Side-chain swaps in a minibinder against methylated-DNA--protein-cysteine methyltransferase

The target is methylated-DNA--protein-cysteine methyltransferase.

Target sequence: MEDLGSDVDNAEHDEEFFSDIVSCLERYSEGDMSALEDIELDLEGTPPFFRAAWDACRTIPPGETRSYRWLAAEAGSPQAMRAAGQAMARNRFSLIIPCHRVISSDGGLGGYGGGGLGVKARLLQMELDRATSEGVP

Starting binder sequence: MKLKELMRIYIESEEGVQSFAEMAINLYLSEAKRRGLDAEESKEEVRQILIDMFKEVRKELEEEQQ

A model of the two together, with the target as the first chain:
Amino acid sequence: MEDLGSDVDNAEHDEEFFSDIVSCLERYSEGDMSALEDIELDLEGTPPFFRAAWDACRTIPPGETRSYRWLAAEAGSPQAMRAAGQAMARNRFSLIIPCHRVISSDGGLGGYGGGGLGVKARLLQMELDRATSEGVP
Amino acid sequence: MKLKELMRIYIESEEGVQSFAEMAINLYLSEAKRRGLDAEESKEEVRQILIDMFKEVRKELEEEQQ
Repeated sequence: MEDLGSDVDNAEHDEEFFSDIVSCLERYSEGDMSALEDIELDLEGTPPFFRAAWDACRTIPPGETRSYRWLAAEAGSPQAMRAAGQAMARNRFSLIIPCHRVISSDGGLGGYGGGGLGVKARLLQMELDRATSEGVP
Repeated sequence: MKLKELMRIYIESEEGVQSFAEMAINLYLSEAKRRGLDAEESKEEVRQILIDMFKEVRKELEEEQQ
């Protein structure tokens, strides 16, 4: 019983915090800009520049975008635009680290490893719609 | 079901569906590790739940086209 209880306890924990993650994603889709902010991530083993780029990326509000040039500068290496792009491409936590909000300086979408450019464009549109709906004068 | 609205953003391609599932599993594993739990064995169950949810979203979209 106790061995089976341990397995049951593990399963219940899995469902519990997966449900919490689902709740955060649902709140985000409803325009709750703080919902994904509260998610703490395991970033162990991340190279320092990638970590800095991801931290900077997390500061971009929903409904806004920043350039890869901006990202490189905020990460501490203004000349390292290609490395900033690599950090976005290797983002394992899309949405939480909102790499879809980082675009080319000329306004082009660049790439998106979180599902392709179609997904990137739709995420940006959803966030813009939510921002304008909630901020309506 | 509000998660299904978010999933509709991803559903138009295999890449989108897979990327959403990978992100969700990575979050699941990240949170488990932060809590000192080992969730590697259950991550495939989480993946299957997500796949089933995408099947439901696909069915709902087809019905809305009627």

All structures and binding effects described here are computed predictions, not measurements.

(1) Versus the parent, at this point the starting binder, the mutant combining leucine 3 to aspartate with serine 42 to aspartate is predicted to bind far worse. Binder Leu3, in the N-terminal loop, lies against target Val22, Leu25 and Glu26. The pose shifts in the mutant, and Asp3 instead forms a backbone hydrogen bond with target Gly31 and a salt bridge with target Arg130. In helix 3, binder Ser42 hydrogen-bonds to target Asp14, whereas Asp42 finds no lasting partner. The new polar contacts probably cannot replace the leucine's hydrophobic packing, although either swap could contribute. The parent is retained.

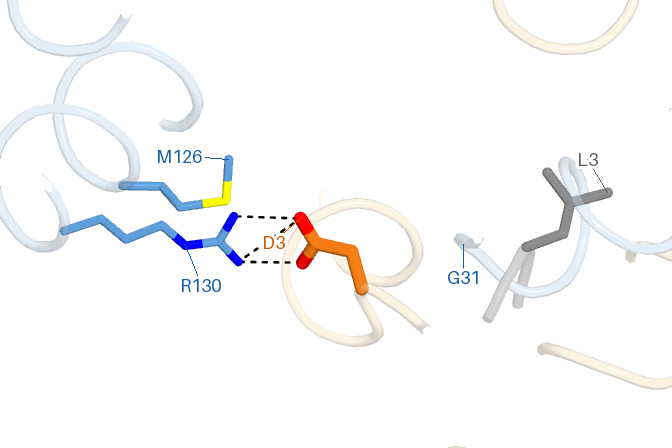
Leucine 3 to aspartate near target Gly31, Met126 and Arg130, with the old binder overlaid on the new pose, the old side chain in gray, the new one in orange and target residues in blue. Dashes in these pictures mark polar contacts in a single prediction; the description keeps to bonds found in a majority of the models.

(2) Our model estimates that tyrosine 10 to arginine, together with glutamate 15 to leucine, greatly diminishes binding. In the parent, Tyr10 of helix 1 rests on target Val119, and Glu15 of helix 2 rests on target Gly115. The mutant cannot be placed reliably on the target, so its contacts are unknown. A charged arginine is plausibly a poor replacement for an aromatic ring beside a valine, but the effects of the swaps cannot be separated. Neither is kept.

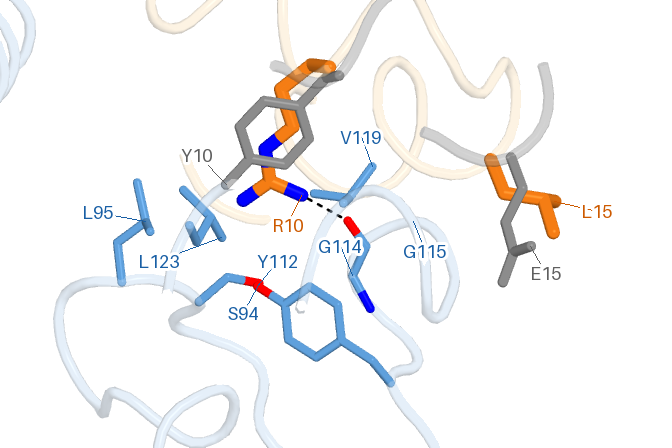
Tyrosine 10 to arginine and glutamate 15 to leucine, shown with target residues including Leu95, Gly115, Val119 and Leu123.

(3) For glutamine 48 to arginine, the takeaway is that predicted binding holds about steady. This helix 3 position makes no persistent contact with the target as either residue, which probably explains why the added charge matters so little. Elsewhere, the salt bridge between binder Glu12 and target Arg122 disappears without evident cost. The parent stays as it is.

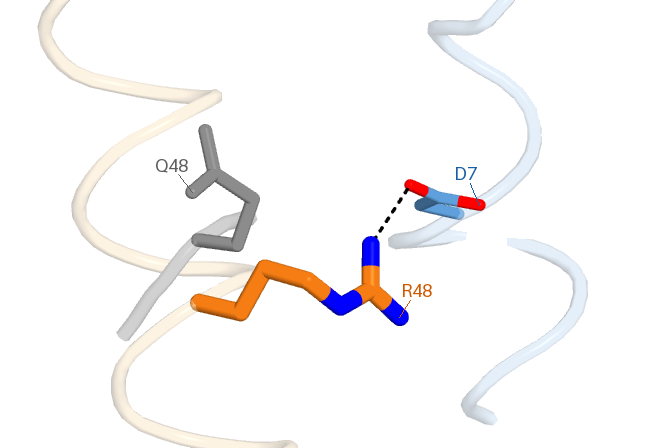
Glutamine 48 to arginine, shown with target Asp7.

(4) Bearing serine 42 to glycine and valine 46 to tyrosine, the binder is expected to hold the target with roughly unchanged strength. Gly42 gives up the serine's hydrogen bond to target Asp14, while Tyr46, also in helix 3, leans on target Phe18 as the valine does. Unless the swaps offset each other, the hydrogen bond is dispensable and position 46 has room for a ring. That points to the loss of binder Leu3 as the likelier problem in mutant 1, though an aspartate near target Asp14 could carry its own penalty. These swaps are not carried forward.

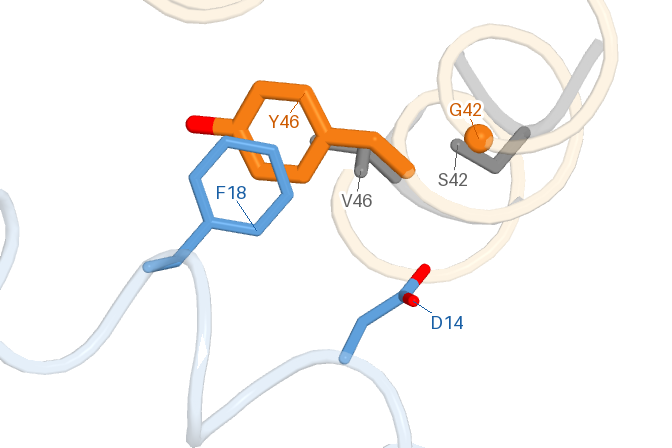
Valine 46 to tyrosine and serine 42 to glycine, shown with target Asp14 and Phe18.

(5) In the mutant carrying serine 13 to arginine and valine 46 to isoleucine, the modelled interaction with the target is essentially preserved. Binder Ser13, in the loop between helices 1 and 2, only grazes target Gly115, and Arg13 settles on no target residue. Ile46 maintains the contact with target Phe18. Since valine, tyrosine and isoleucine all reach this ring, extra bulk at position 46 appears to offer little. The parent is unchanged.

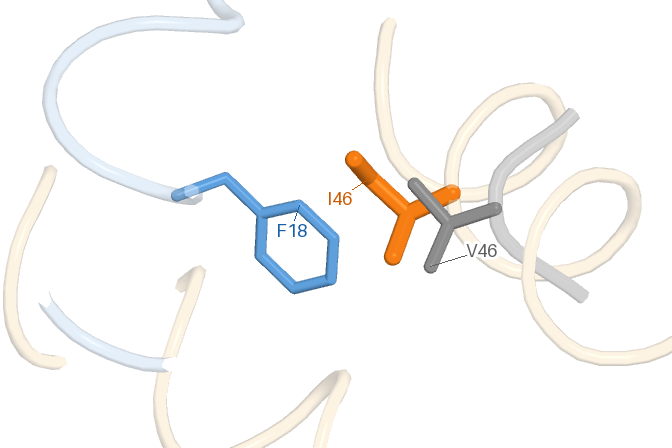
Valine 46 to isoleucine, shown with target Phe18.

(6) Relative to the parent, tyrosine 10 to valine plus lysine 33 to glutamate gives a mutant predicted to bind far worse. Where binder Tyr10 sits against target Val119, the shorter Val10 merely brushes target Leu95, Gly114, Val119 and Leu123. In helix 2, binder Lys33 forms salt bridges with target Asp42 and Glu44, and Glu33 puts a negative charge beside those same carboxylates. The pose shifts, and binder Lys2 and Leu3 lose contacts with the target. Looser packing and charge repulsion are both credible causes, and the pair is discarded.

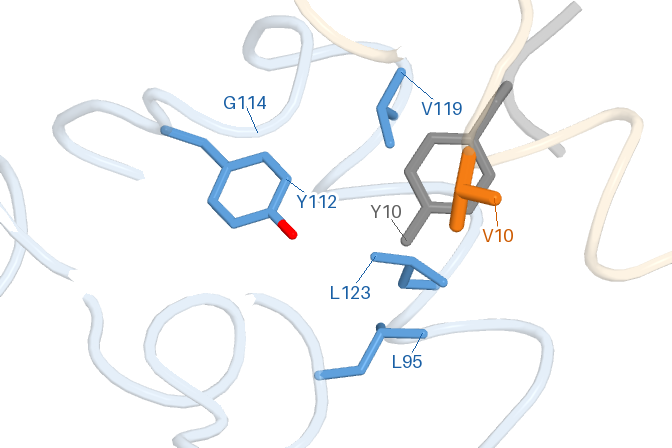
Tyrosine 10 to valine, shown with target Leu95, Tyr112, Gly114, Val119 and Leu123.

(7) The model estimates that leucine 3 to glutamate, with alanine 39 to valine, sharply reduces binding. Binder Glu3 abandons the leucine's site on target Val22, Leu25 and Glu26 and makes only glancing contact with target Glu30. Neighboring binder Lys2 also loses its salt bridge to that glutamate. Loop position 39 does not engage the target as either alanine or valine. Although neither mutant isolates position 3, this result and mutant 1 together suggest that a carboxylate is ill suited to a greasy patch bordered by target acids. The parent is retained.

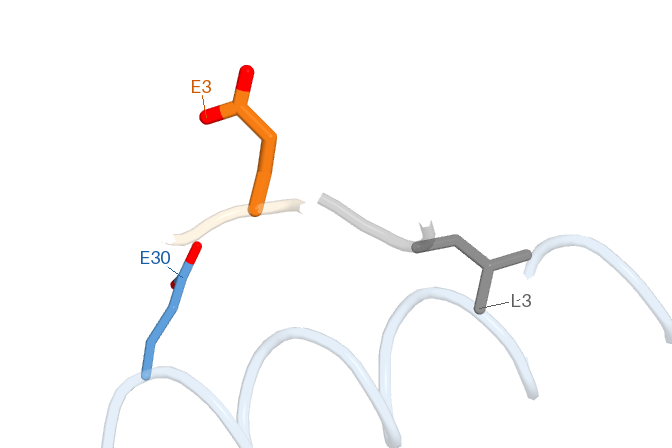
Leucine 3 to glutamate near target Glu30, with the old binder overlaid on the new pose.

(8) With arginine 34 to glutamate and serine 42 to proline, the upshot is that predicted binding deteriorates. Binder Arg34, in helix 2, lies along target Glu40 and Leu41 and forms a salt bridge with the glutamate. Glu34 replaces this attraction with a close approach of like charges. Pro42 loses the hydrogen bond to target Asp14, a loss tolerated in mutant 4. The charge reversal is therefore the more obvious suspect, but proline could also disturb helix 3. Neither swap is adopted.

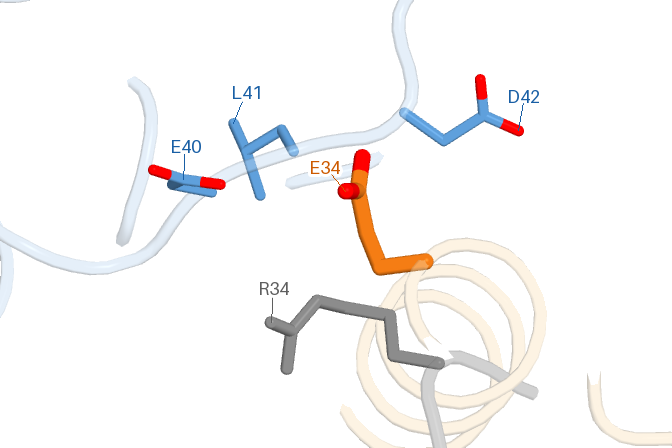
Arginine 34 to glutamate, shown with target Glu40, Leu41 and Asp42.

(9) Carrying glutamate 15 to phenylalanine, the binder is predicted to engage the target about as strongly as the parent does. Binder Glu15 rests against target Gly115, whereas Phe15 scarcely reaches it. This glycine-rich target loop presumably offers little for a large ring to grip. Tolerance of a hydrophobic residue here also hints that the arginine at binder position 10 accounts for more of the predicted loss in mutant 2 than the leucine at position 15. Glu15 stays.

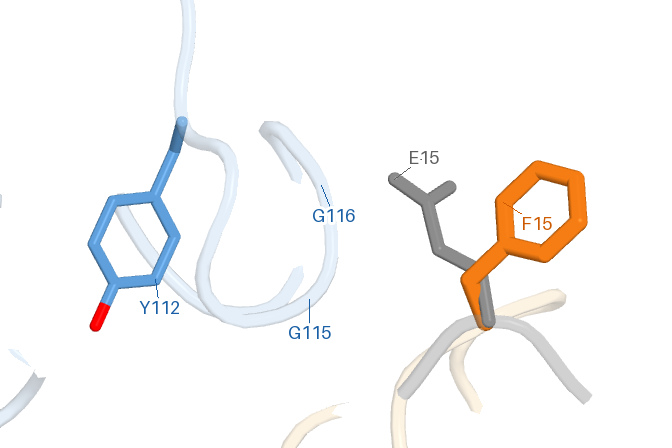
Glutamate 15 to phenylalanine, shown with target Tyr112, Gly115 and Gly116.

(10) In the asparagine 26 to glycine mutant, the computed interaction with the target is weakened. Binder Asn26, in helix 2, hydrogen-bonds to the backbone of target Arg92 and packs against target Phe93. Glycine has no side chain to make that bond and retains only a faint contact with the ring. Because this swap is made alone, the effect can be assigned to position 26, where the lost contacts and glycine's low helix propensity may both matter. The asparagine is kept.

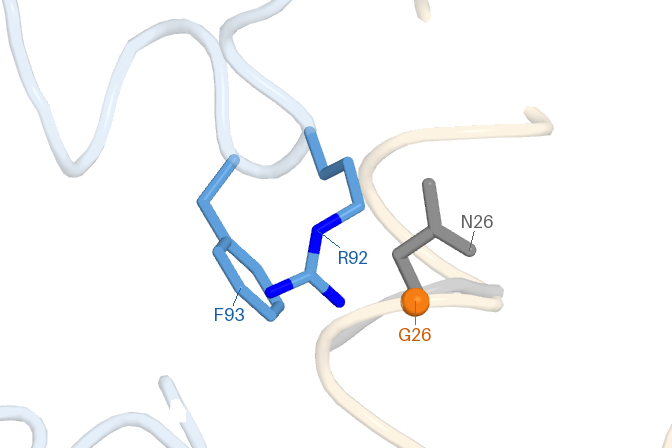
Asparagine 26 to glycine, shown with target Arg92 and Phe93.

(11) Compared with the parent, the mutant with tyrosine 10 to histidine and arginine 34 to alanine is predicted to bind worse. Binder His10 still sits on target Val119, but Ala34 is too short to maintain the arginine's contacts with target Glu40 and Leu41. The hydrogen bonds from binder Ile9 to target Arg122 and from binder Ser19 to target Gly115 are lost as well. Read alongside mutant 8, this suggests that Arg34 contributes real attraction, though the smaller, more polar ring at position 10 may share responsibility. The parent again stands.

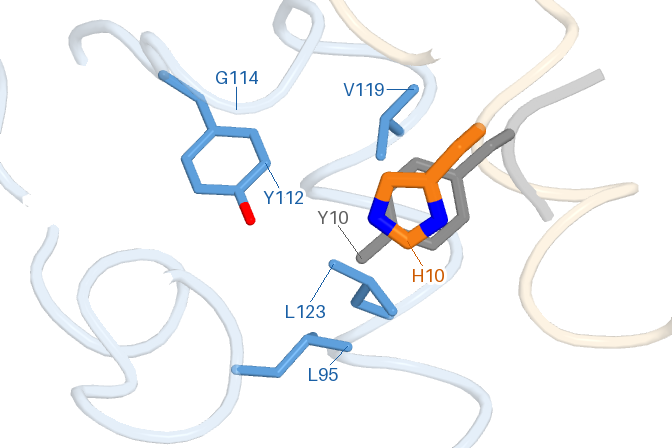
Tyrosine 10 to histidine, shown with target Leu95, Tyr112, Gly114, Val119 and Leu123.

(12) Our model estimates that isoleucine 49 to glutamate boosts binding. Binder Ile49, in helix 3, is only marginally in touch with target Phe18, and Glu49 has no stable contact with the target. Around it, binder Val46 leaves target Phe18, while binder Leu27 gains that ring and loses target Ile21. The benefit may be indirect, arising from this repacking, but the contacts do not clearly explain it. This mutant becomes the parent.

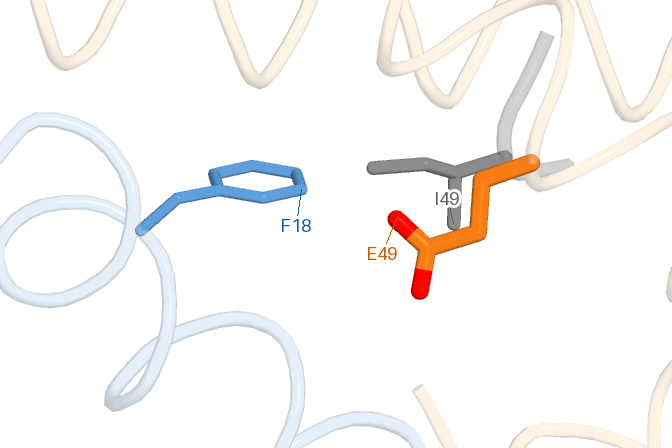
Isoleucine 49 to glutamate, shown with target Phe18.

(13) The result for leucine 37 to glutamate is that predicted binding declines. In the new parent, Leu37 lies in the loop after helix 2 and covers target Ala11 and Phe17. Glu37 trades this packing for a hydrogen bond to target His13. Further along the interface, binder Leu27 moves from target Phe18 back to Ile21, and binder Met23 loses target Leu95. The hydrogen bond seems a poor exchange for nonpolar cover over an aromatic ring. The parent keeps Leu37 along with Glu49.

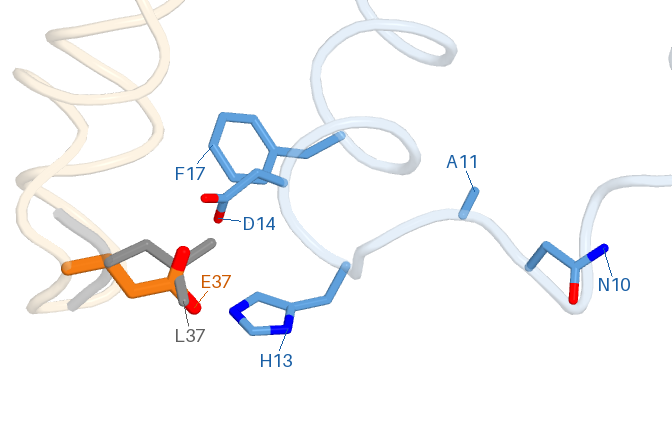
Leucine 37 to glutamate, shown with target Asn10, Ala11, His13, Asp14 and Phe17.

(14) Bearing lysine 2 to arginine and glutamate 5 to lysine, the binder is predicted to bind the target more strongly. The parent's Lys2 lies against target Glu26, with a backbone hydrogen bond to it, whereas Arg2 packs against target Val22 and hydrogen-bonds to target Ser23. In helix 1, Lys5 makes firm contact with target Ser29, which Glu5 only skims, and binder Leu6 gains contact with the same serine. The N-terminus thus appears better seated. Added positive charge may also suit this acidic target helix, although neither new residue forms a salt bridge. The gain cannot be assigned to either swap alone, and both join Glu49 in the parent.

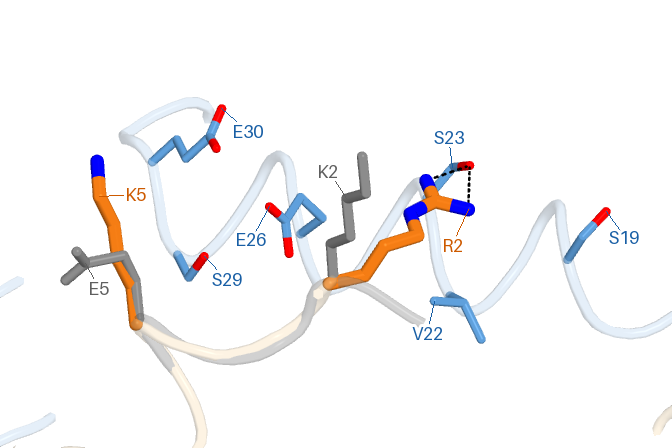
Lysine 2 to arginine and glutamate 5 to lysine, shown with target residues including Val22, Ser23, Glu26 and Ser29.

(15) In the alanine 24 to leucine mutant, the predicted interaction is largely maintained. Binder Ala24, in helix 2, hardly reaches target Phe18, and the longer leucine packs against it. As at position 46, more bulk beside this ring brings no clear gain, perhaps because other binder residues already cover it. The swap is not taken up.

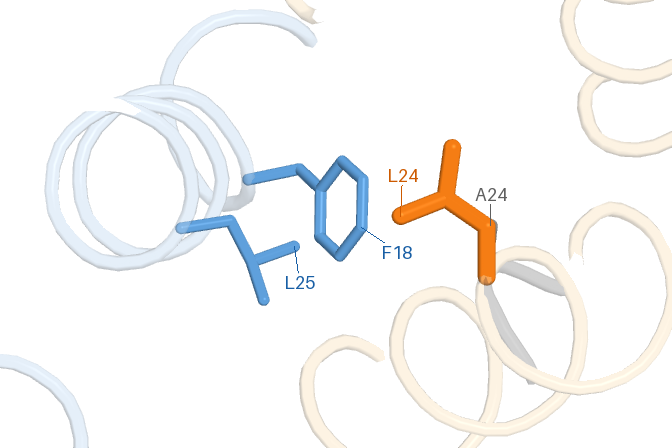
Alanine 24 to leucine, shown with target Phe18 and Leu25.

(16) Set against the parent, the serine 19 to glutamate mutant is expected to bind about equally well. Binder Ser19, in helix 2, lies on target Gly114 and hydrogen-bonds to the backbone of target Gly115. Glu19 lies along both glycines and hydrogen-bonds to target Ser94 instead. One polar contact apparently substitutes for another, and Ser19 is retained.

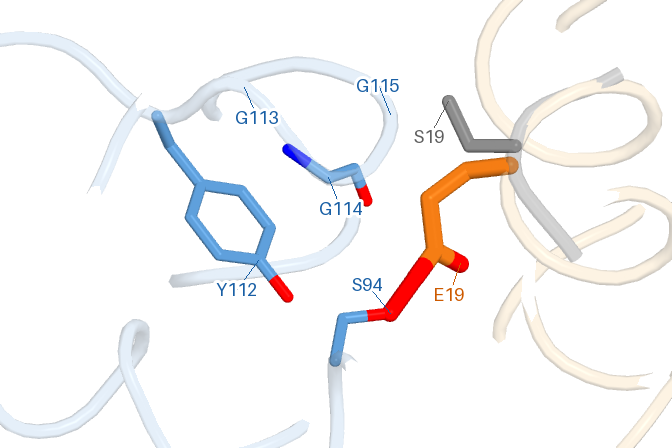
Serine 19 to glutamate, shown with target Ser94, Tyr112, Gly113, Gly114 and Gly115.

The best design is mutant 14, which carries lysine 2 to arginine, glutamate 5 to lysine and isoleucine 49 to glutamate. It is predicted to bind far better than the starting binder, and its interface is modelled with confidence.

Final binder sequence: MRLKKLMRIYIESEEGVQSFAEMAINLYLSEAKRRGLDAEESKEEVRQELIDMFKEVRKELEEEQQ

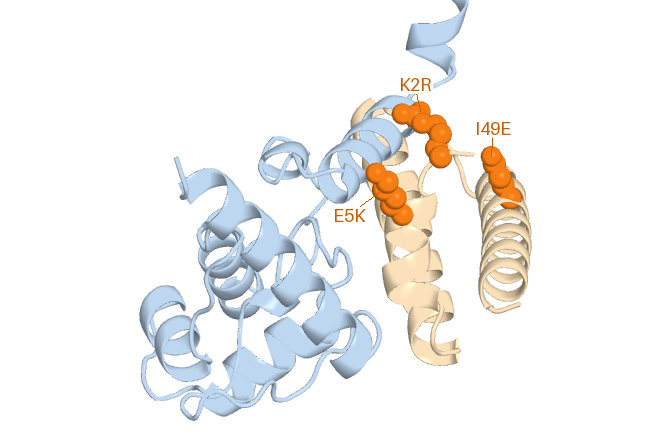
The whole final complex, with the target in pale blue, the binder in pale orange and the side chains that differ from the start as orange spheres.

Against this target, the predictions favor hydrophobic side chains at several separate sites: binder Leu3 on target Val22 and Leu25, binder Tyr10 on target Val119, and binder Leu37 on target Phe17. Binder Leu6, Ile9, Met23, Leu27 and Tyr28 supply further nonpolar packing in the model, but their importance is untested. Among polar residues, the predictions favor binder Asn26 for its hydrogen bond to the backbone of target Arg92, and basic residues at binder positions 33 and 34, facing target Glu40, Asp42 and Glu44. They also favor Arg2 with Lys5 along the target helix bearing Val22, Ser23 and Ser29, and Glu49 away from the contact surface.

The changes to avoid on this predicted evidence are acids at binder positions 3, 33, 34 and 37, glycine at 26, alanine at 34, and small or charged replacements for Tyr10. Only the conclusions for positions 26 and 37 rest on single swaps. Added bulk at binder positions 15, 24 and 46 appears tolerated but unrewarded, and trading hydrogen-bond partners at position 19 leaves predicted binding about where it was.